A tyrosine sat in a loop of our target, between a glycine and a methionine, offering a binder both an aromatic ring and a stretch of backbone. The target was the 8-oxo-dGTP diphosphatase of Streptococcus, and the binder was an 84-residue miniprotein.

The target sequence: MSKNHFKLYAAVFPIIQDQNGNILLHRRQNTGYMDGFWDLAGTGHIDPNETATEALIRECQEELGIEIQAEALELIHTVHRTGQEDDFPYIYLYFKVSDFNGKPQIMEEKKNAELVWFAPDHLPDLMIEDRKIAILKALAGTIYQEWRT

The starting binder: NKFRQMMQKVKEKLKKLLANPGNGEERKEIVKILKQQVMRLVQYFYRHHGHHPIDDDDDDDLDDDEREEQAMLIELVKMIRKLL

That tyrosine was the target's Tyr33. The binder's second helix lay along it and the neighboring Met34 and Phe37, while the following loop reached toward the target's strands. The third helix met target Phe37 and Leu126. Nobody measured binding here: every structure and outcome came from a predictive model.

The first variant changed Arg47 to Met in the second helix and Leu84 to Phe at the binder's end. Predicted affinity decreased. Position 47 traded a glancing contact with target Thr149 for one with Asp86, while Phe84 rested on target Leu126 as leucine had. These contacts did not explain the loss, and the starting design remained the current lead.

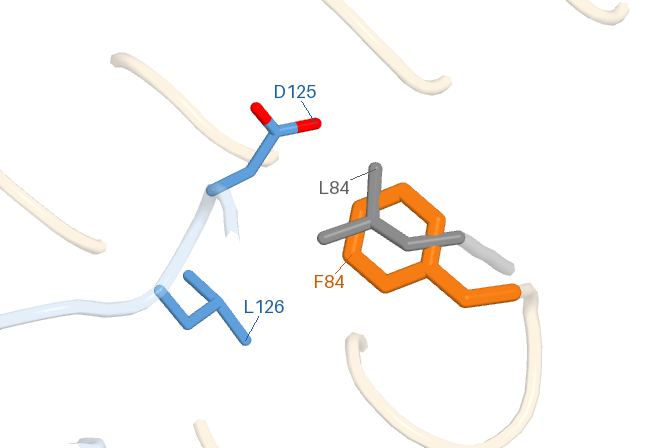
Leu84 to Phe beside target Asp125 and Leu126, with the old side chain gray, the new one orange and the target's residues blue. Throughout, dashed lines are the polar contacts of just the one model drawn; the text counts only contacts that most of the models share.

Changing the binder's Arg81 to Tyr, in the third helix, made little predicted difference. Arginine had lain against target Leu126 and Arg27, a like charge, whereas tyrosine met Asp125. The binder repositioned and its Lys35 lost a salt bridge to target Asp125, perhaps offsetting any relief from repulsion. The mutation was not kept.

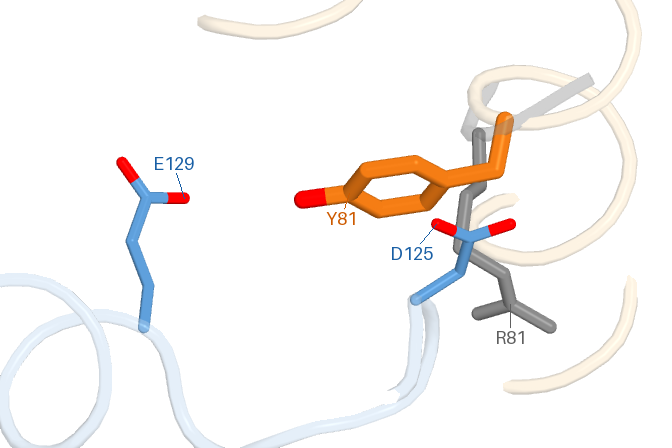
Arg81 to Tyr with target Asp125 and Glu129, the old binder overlaid on the new pose.

Ile54 to Gly, in the binder's loop, performed about the same in silico. Isoleucine had nestled among target Ala11, Phe13, His45, Tyr90 and Tyr92, with a backbone hydrogen bond to Arg28. Glycine held no lasting contact. Emptying a hydrophobic pocket usually carries a cost, so the contacts left this result unexplained. Isoleucine stayed.

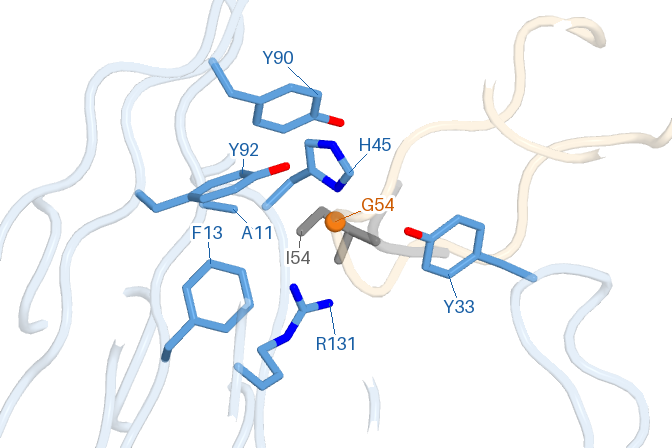
Ile54 to Gly with target Ala11, Phe13, His45, Tyr90 and Tyr92.

Met39 to Trp in the second helix, together with Leu84 to Arg, gave a predicted loss. Tryptophan kept methionine's contact with target Phe37 and added Met34, Ile128 and Glu129, but arginine let go of target Leu126. Either the bulky ring or the lost hydrophobic contact could have been responsible, and both mutations were dropped.

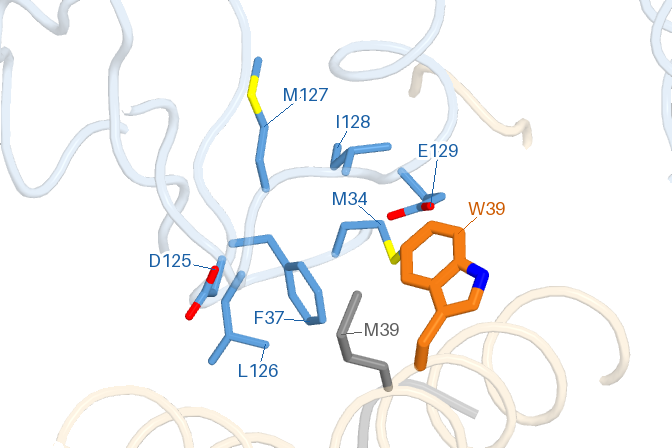
Met39 to Trp with target Met34, Phe37, Ile128 and Glu129.

With Gly50 to Ser in the loop, predicted affinity increased. Glycine had only grazed target Phe88. Serine settled against that ring and hydrogen-bonded to the backbone of target Asp86, while binder Gln70 gained a bond to the backbone of target Gly32. A small hydroxyl plausibly helped secure the loop, and this variant became the current lead.

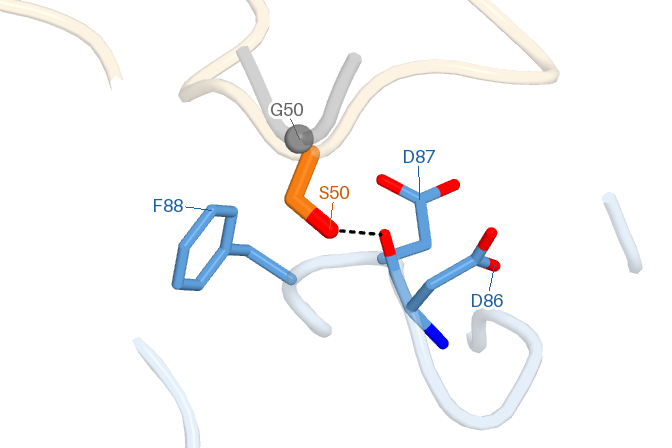
Gly50 to Ser with target Asp86, Asp87 and Phe88.

Asp60 to Glu, farther along the loop, left the prediction essentially unchanged. Neither acid engaged the target consistently, so the extra length apparently had nothing to reach. Aspartate was retained.

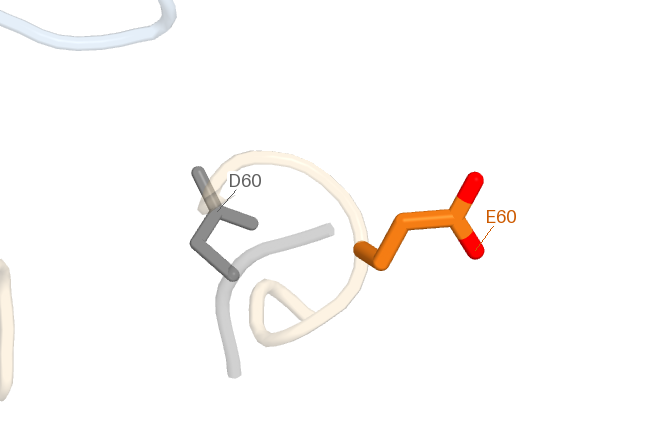
Asp60 to Glu, the old binder overlaid on the new pose, with no target residue close enough to draw.

Tyr46 to Trp, in the second helix, brought a large predicted loss. In the current lead, tyrosine lay against target Tyr33 and Met34 and hydrogen-bonded to the Met34 backbone. Tryptophan still touched both, and Gly32 too, but lacked that bond. Its larger ring may have been unable to position a polar atom suitably. It was rejected.

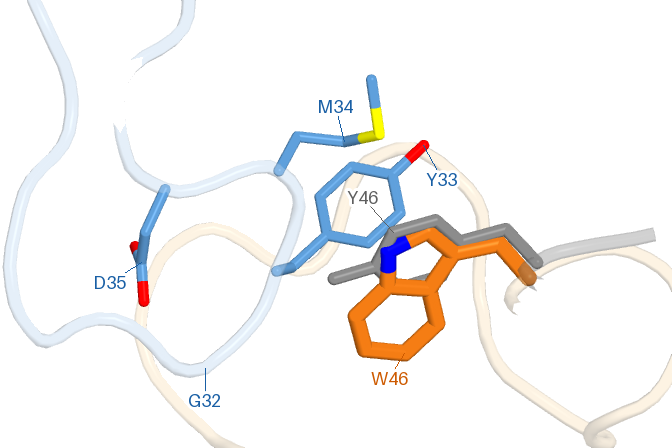
Tyr46 to Trp with target Gly32, Tyr33, Met34 and Asp35.

Tyr46 to Met underperformed heavily in silico. Methionine retained only target Tyr33, giving up both the packing and the hydrogen bond at Met34, and binder Ile54 slipped away from target Ala11 and Tyr92. A flexible hydrophobic chain seemed a poor substitute for a polar ring, so tyrosine stayed.

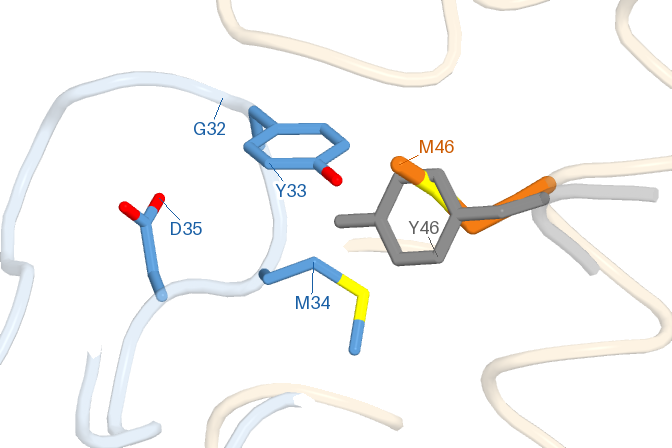
Tyr46 to Met with target Gly32, Tyr33, Met34 and Asp35.

Combining Ile54 to Tyr with Arg81 to Ala made the binder much less likely to bind, by the model. Of isoleucine's pocket partners, tyrosine kept only target Phe13, reaching Arg131 instead of the others. Alanine left target Arg27 and just brushed Leu126. The ring may have been too large for the pocket, but the mutations were not separated, and neither was kept.

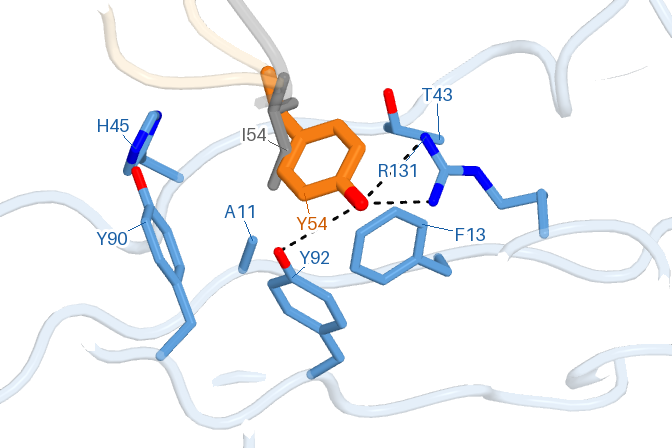
Ile54 to Tyr with target Ala11, Phe13, His45, Tyr90, Tyr92 and Arg131.

For His48 to Gln, in the second helix, predicted affinity held level. Neither side chain had a stable partner on the target, which fitted the lack of effect. The current lead stood.

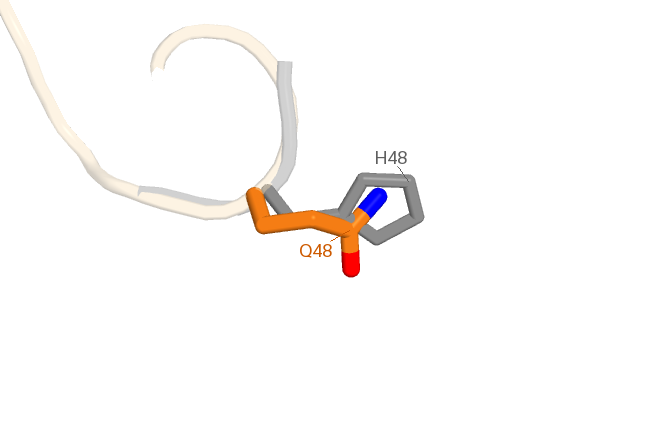
His48 to Gln, with no target residue near enough to appear.

Tyr46 to His performed on a par with the current lead in silico. Like tyrosine, histidine lay against target Tyr33 and Met34 and bonded to the Met34 backbone. Both residues that made this bond fared far better than those that did not, suggesting that it mattered more than bulk. Tyrosine was carried forward.

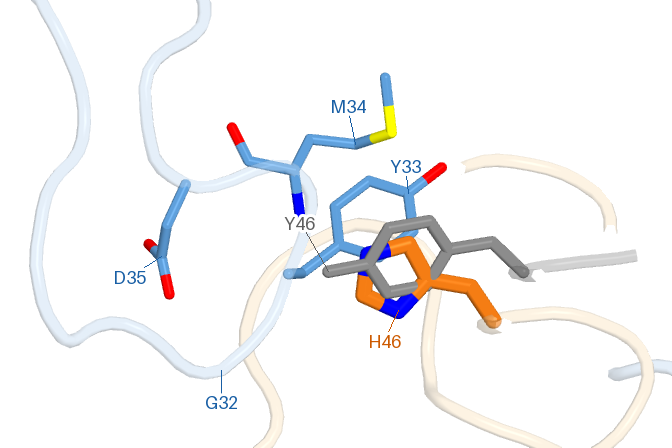
Tyr46 to His with target Gly32, Tyr33, Met34 and Asp35.

His51 to Val and His52 to Met, neighbors in the loop, together produced a predicted gain. Valine pressed against target Tyr33, which histidine had only skimmed. Methionine preserved the contacts with target Tyr9 and Phe88 while giving up a hydrogen bond to Tyr90. Nonpolar side chains may have suited these aromatic surroundings, though the credit could not be divided. Both entered the current lead.

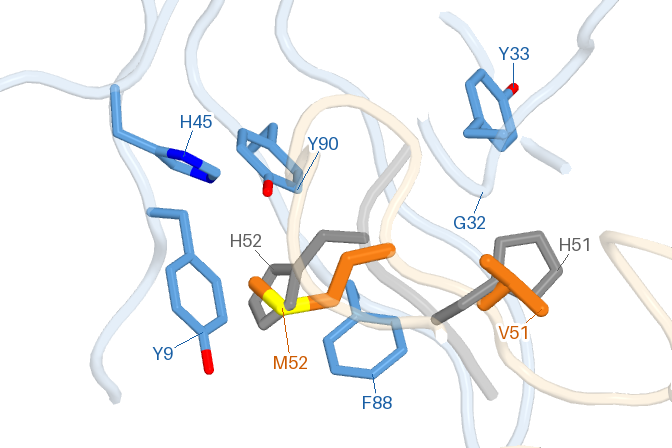
His51 to Val and His52 to Met with target Tyr9, Tyr33, Phe88 and Tyr90.

Val42 to Asn, in the second helix, outperformed that design in silico. Asparagine met the same target residues as valine, Met34 and Phe37, with no new hydrogen bond. The contacts offered no reason why a polar amide should do better there. This variant became the current lead.

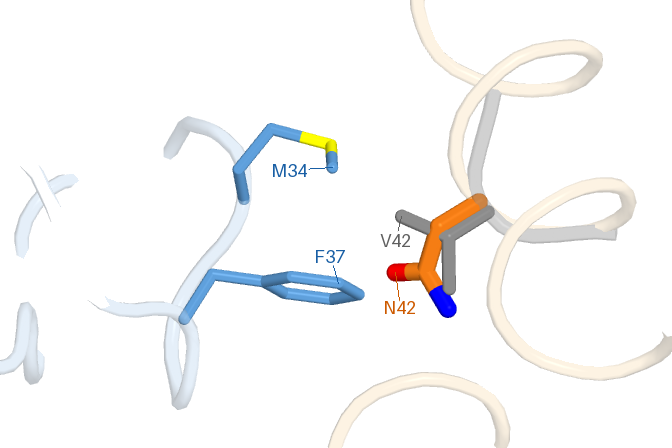
Val42 to Asn with target Met34 and Phe37.

When Pro53 was changed to Val in the loop, predicted affinity decreased. Proline had fitted among the target's Tyr33, Arg81, Phe88 and Tyr90, its backbone bonded to Arg131. Valine sustained none of this, the binder moved, and its Gln43 and Ser50 lost hydrogen bonds to target Glu129 and Asp86. Proline's rigid ring had probably shaped the loop, and it was retained.

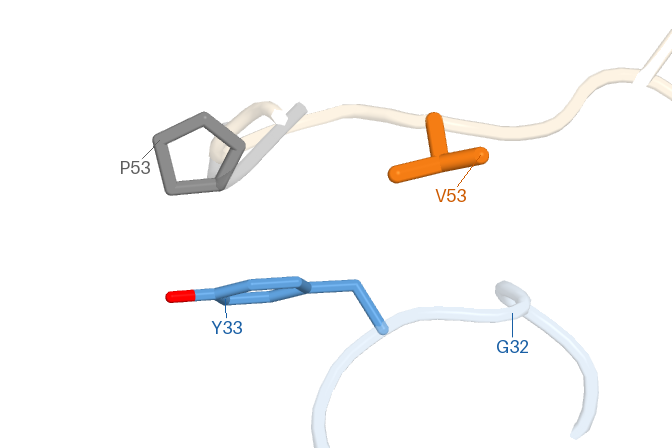
Pro53 to Val with target Gly32 and Tyr33, the old binder overlaid on the new pose.

Met39 to Ile, paired with Asp60 to Glu, yielded no clear predicted change. Isoleucine covered target Phe37 and Leu126 as methionine had, and glutamate gave up only a faint touch on target Gly32. Similar hydrophobic coverage apparently sufficed, and neither mutation was adopted.

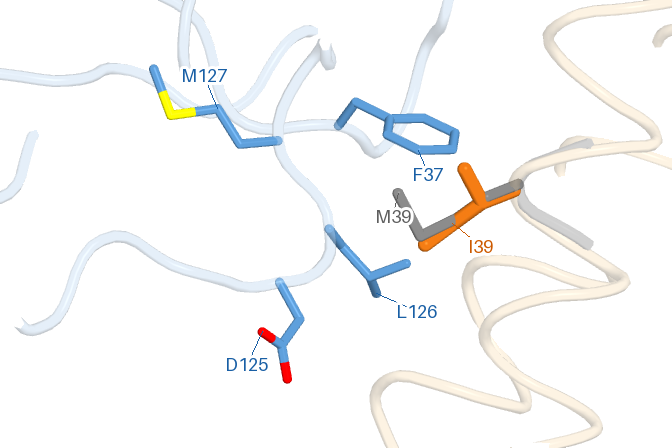
Met39 to Ile with target Phe37, Asp125, Leu126 and Met127.

Arg47 to Phe, with Ile74 to Leu in the third helix, underperformed in silico. Arginine had been at the fringe of target Gln84 and Thr149, whereas phenylalanine lay against Asp87. Leucine kept isoleucine's contact with target Asp35. Removing a positive charge near an acidic loop might have hurt, as in the earlier methionine variant, but neither test isolated position 47. The pair was discarded.

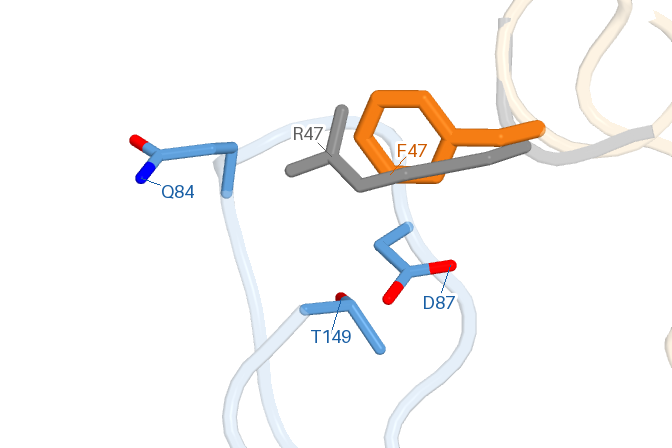
Arg47 to Phe with target Gln84, Asp87 and Thr149.

Ile54 to Gly, this time with Gln70 to Leu in the third helix, caused a large predicted loss. Glycine vacated the pocket, merely brushing target Arg28 and Thr43, and leucine could not make glutamine's bond to the target's Gly32 backbone. The binder's Gln43 and Ser50 also lost their hydrogen bonds. Since glycine alone had been tolerated in the starting design, the cause could have been leucine, the combination or the changed background. Neither mutation was kept.

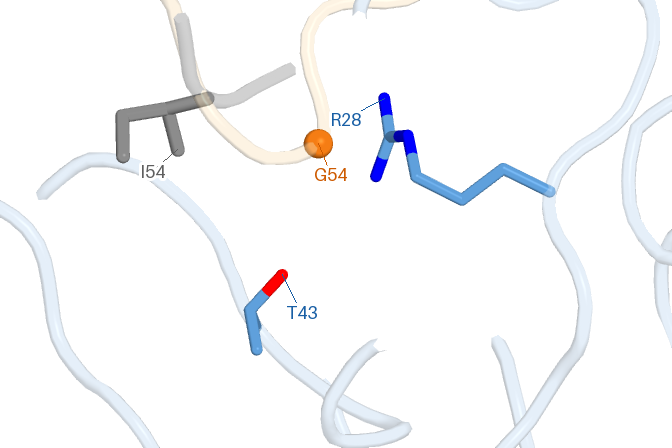
Ile54 to Gly with target Arg28 and Thr43, the old binder overlaid on the new pose.

Leu84 to Phe on its own left the binder about as likely to bind, by the model. The ring took over leucine's contact with target Leu126. Elsewhere, binder Arg81 gained a salt bridge to target Glu114, while binder Ile80 lost Leu126. This hinted that Arg47 to Met had driven the first variant's loss, although the background now differed. Leucine stayed.

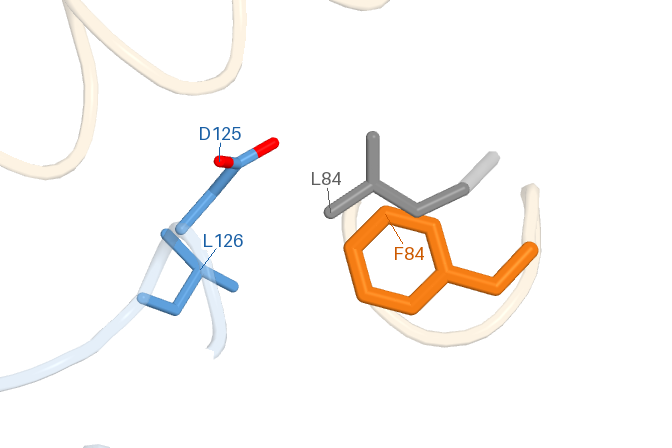
Leu84 to Phe with target Asp125 and Leu126.

Gln70 to Tyr lowered predicted affinity. In place of glutamine's bond to target Gly32, tyrosine lay against Gly32 and Asp35 and hydrogen-bonded to Asp35 and the Tyr33 backbone. However, binder Asn42 lost target Met34 and Phe37, and binder Gln43 lost target Glu129. The local additions seemed to come at the second helix's expense, so glutamine remained.

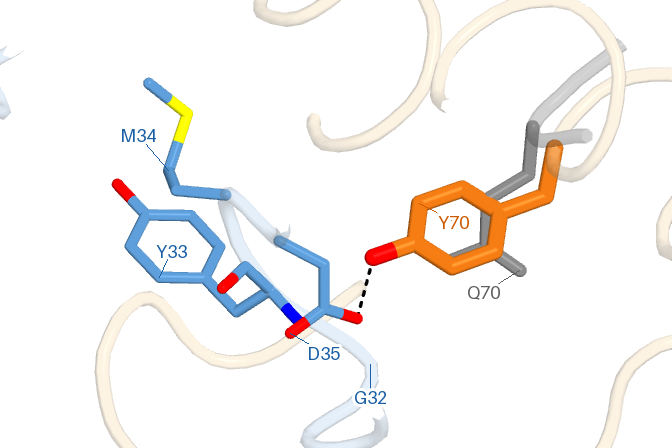
Gln70 to Tyr with target Gly32, Tyr33, Met34 and Asp35.

The best design overall carried Val42 to Asn, Gly50 to Ser, His51 to Val and His52 to Met. It far outperformed the start in silico, with a confidently predicted interface.

Its sequence: NKFRQMMQKVKEKLKKLLANPGNGEERKEIVKILKQQVMRLNQYFYRHHSVMPIDDDDDDDLDDDEREEQAMLIELVKMIRKLL

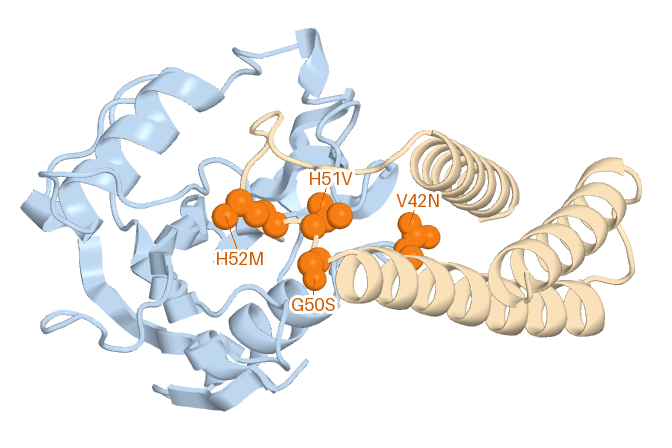
The final complex, with the target pale blue, the binder pale orange and side chains that differ from the start as orange spheres.

So what did this target want? The predictions favored a polar ring at binder position 46, tyrosine or histidine, able to bond to the target's Met34 backbone. In the loop, they favored serine at 50, nonpolar valine and methionine at 51 and 52, and proline at 53 against the target's aromatic residues. Isoleucine at 54 filled the pocket, although its necessity remained uncertain.

Along the helices, the model preferred asparagine to valine at 42, and glutamine to tyrosine at 70. The best design also kept medium-sized hydrophobic residues at 39 and 84 on target Leu126, while the conservative swaps at 48 and 60 made little difference.

The predictions argued against tryptophan or methionine at 46 and valine at 53. More tentatively, because these came only in pairs, they disfavored tyrosine at 54, leucine at 70, hydrophobic replacements for the binder's Arg47, and tryptophan at 39 combined with arginine at 84.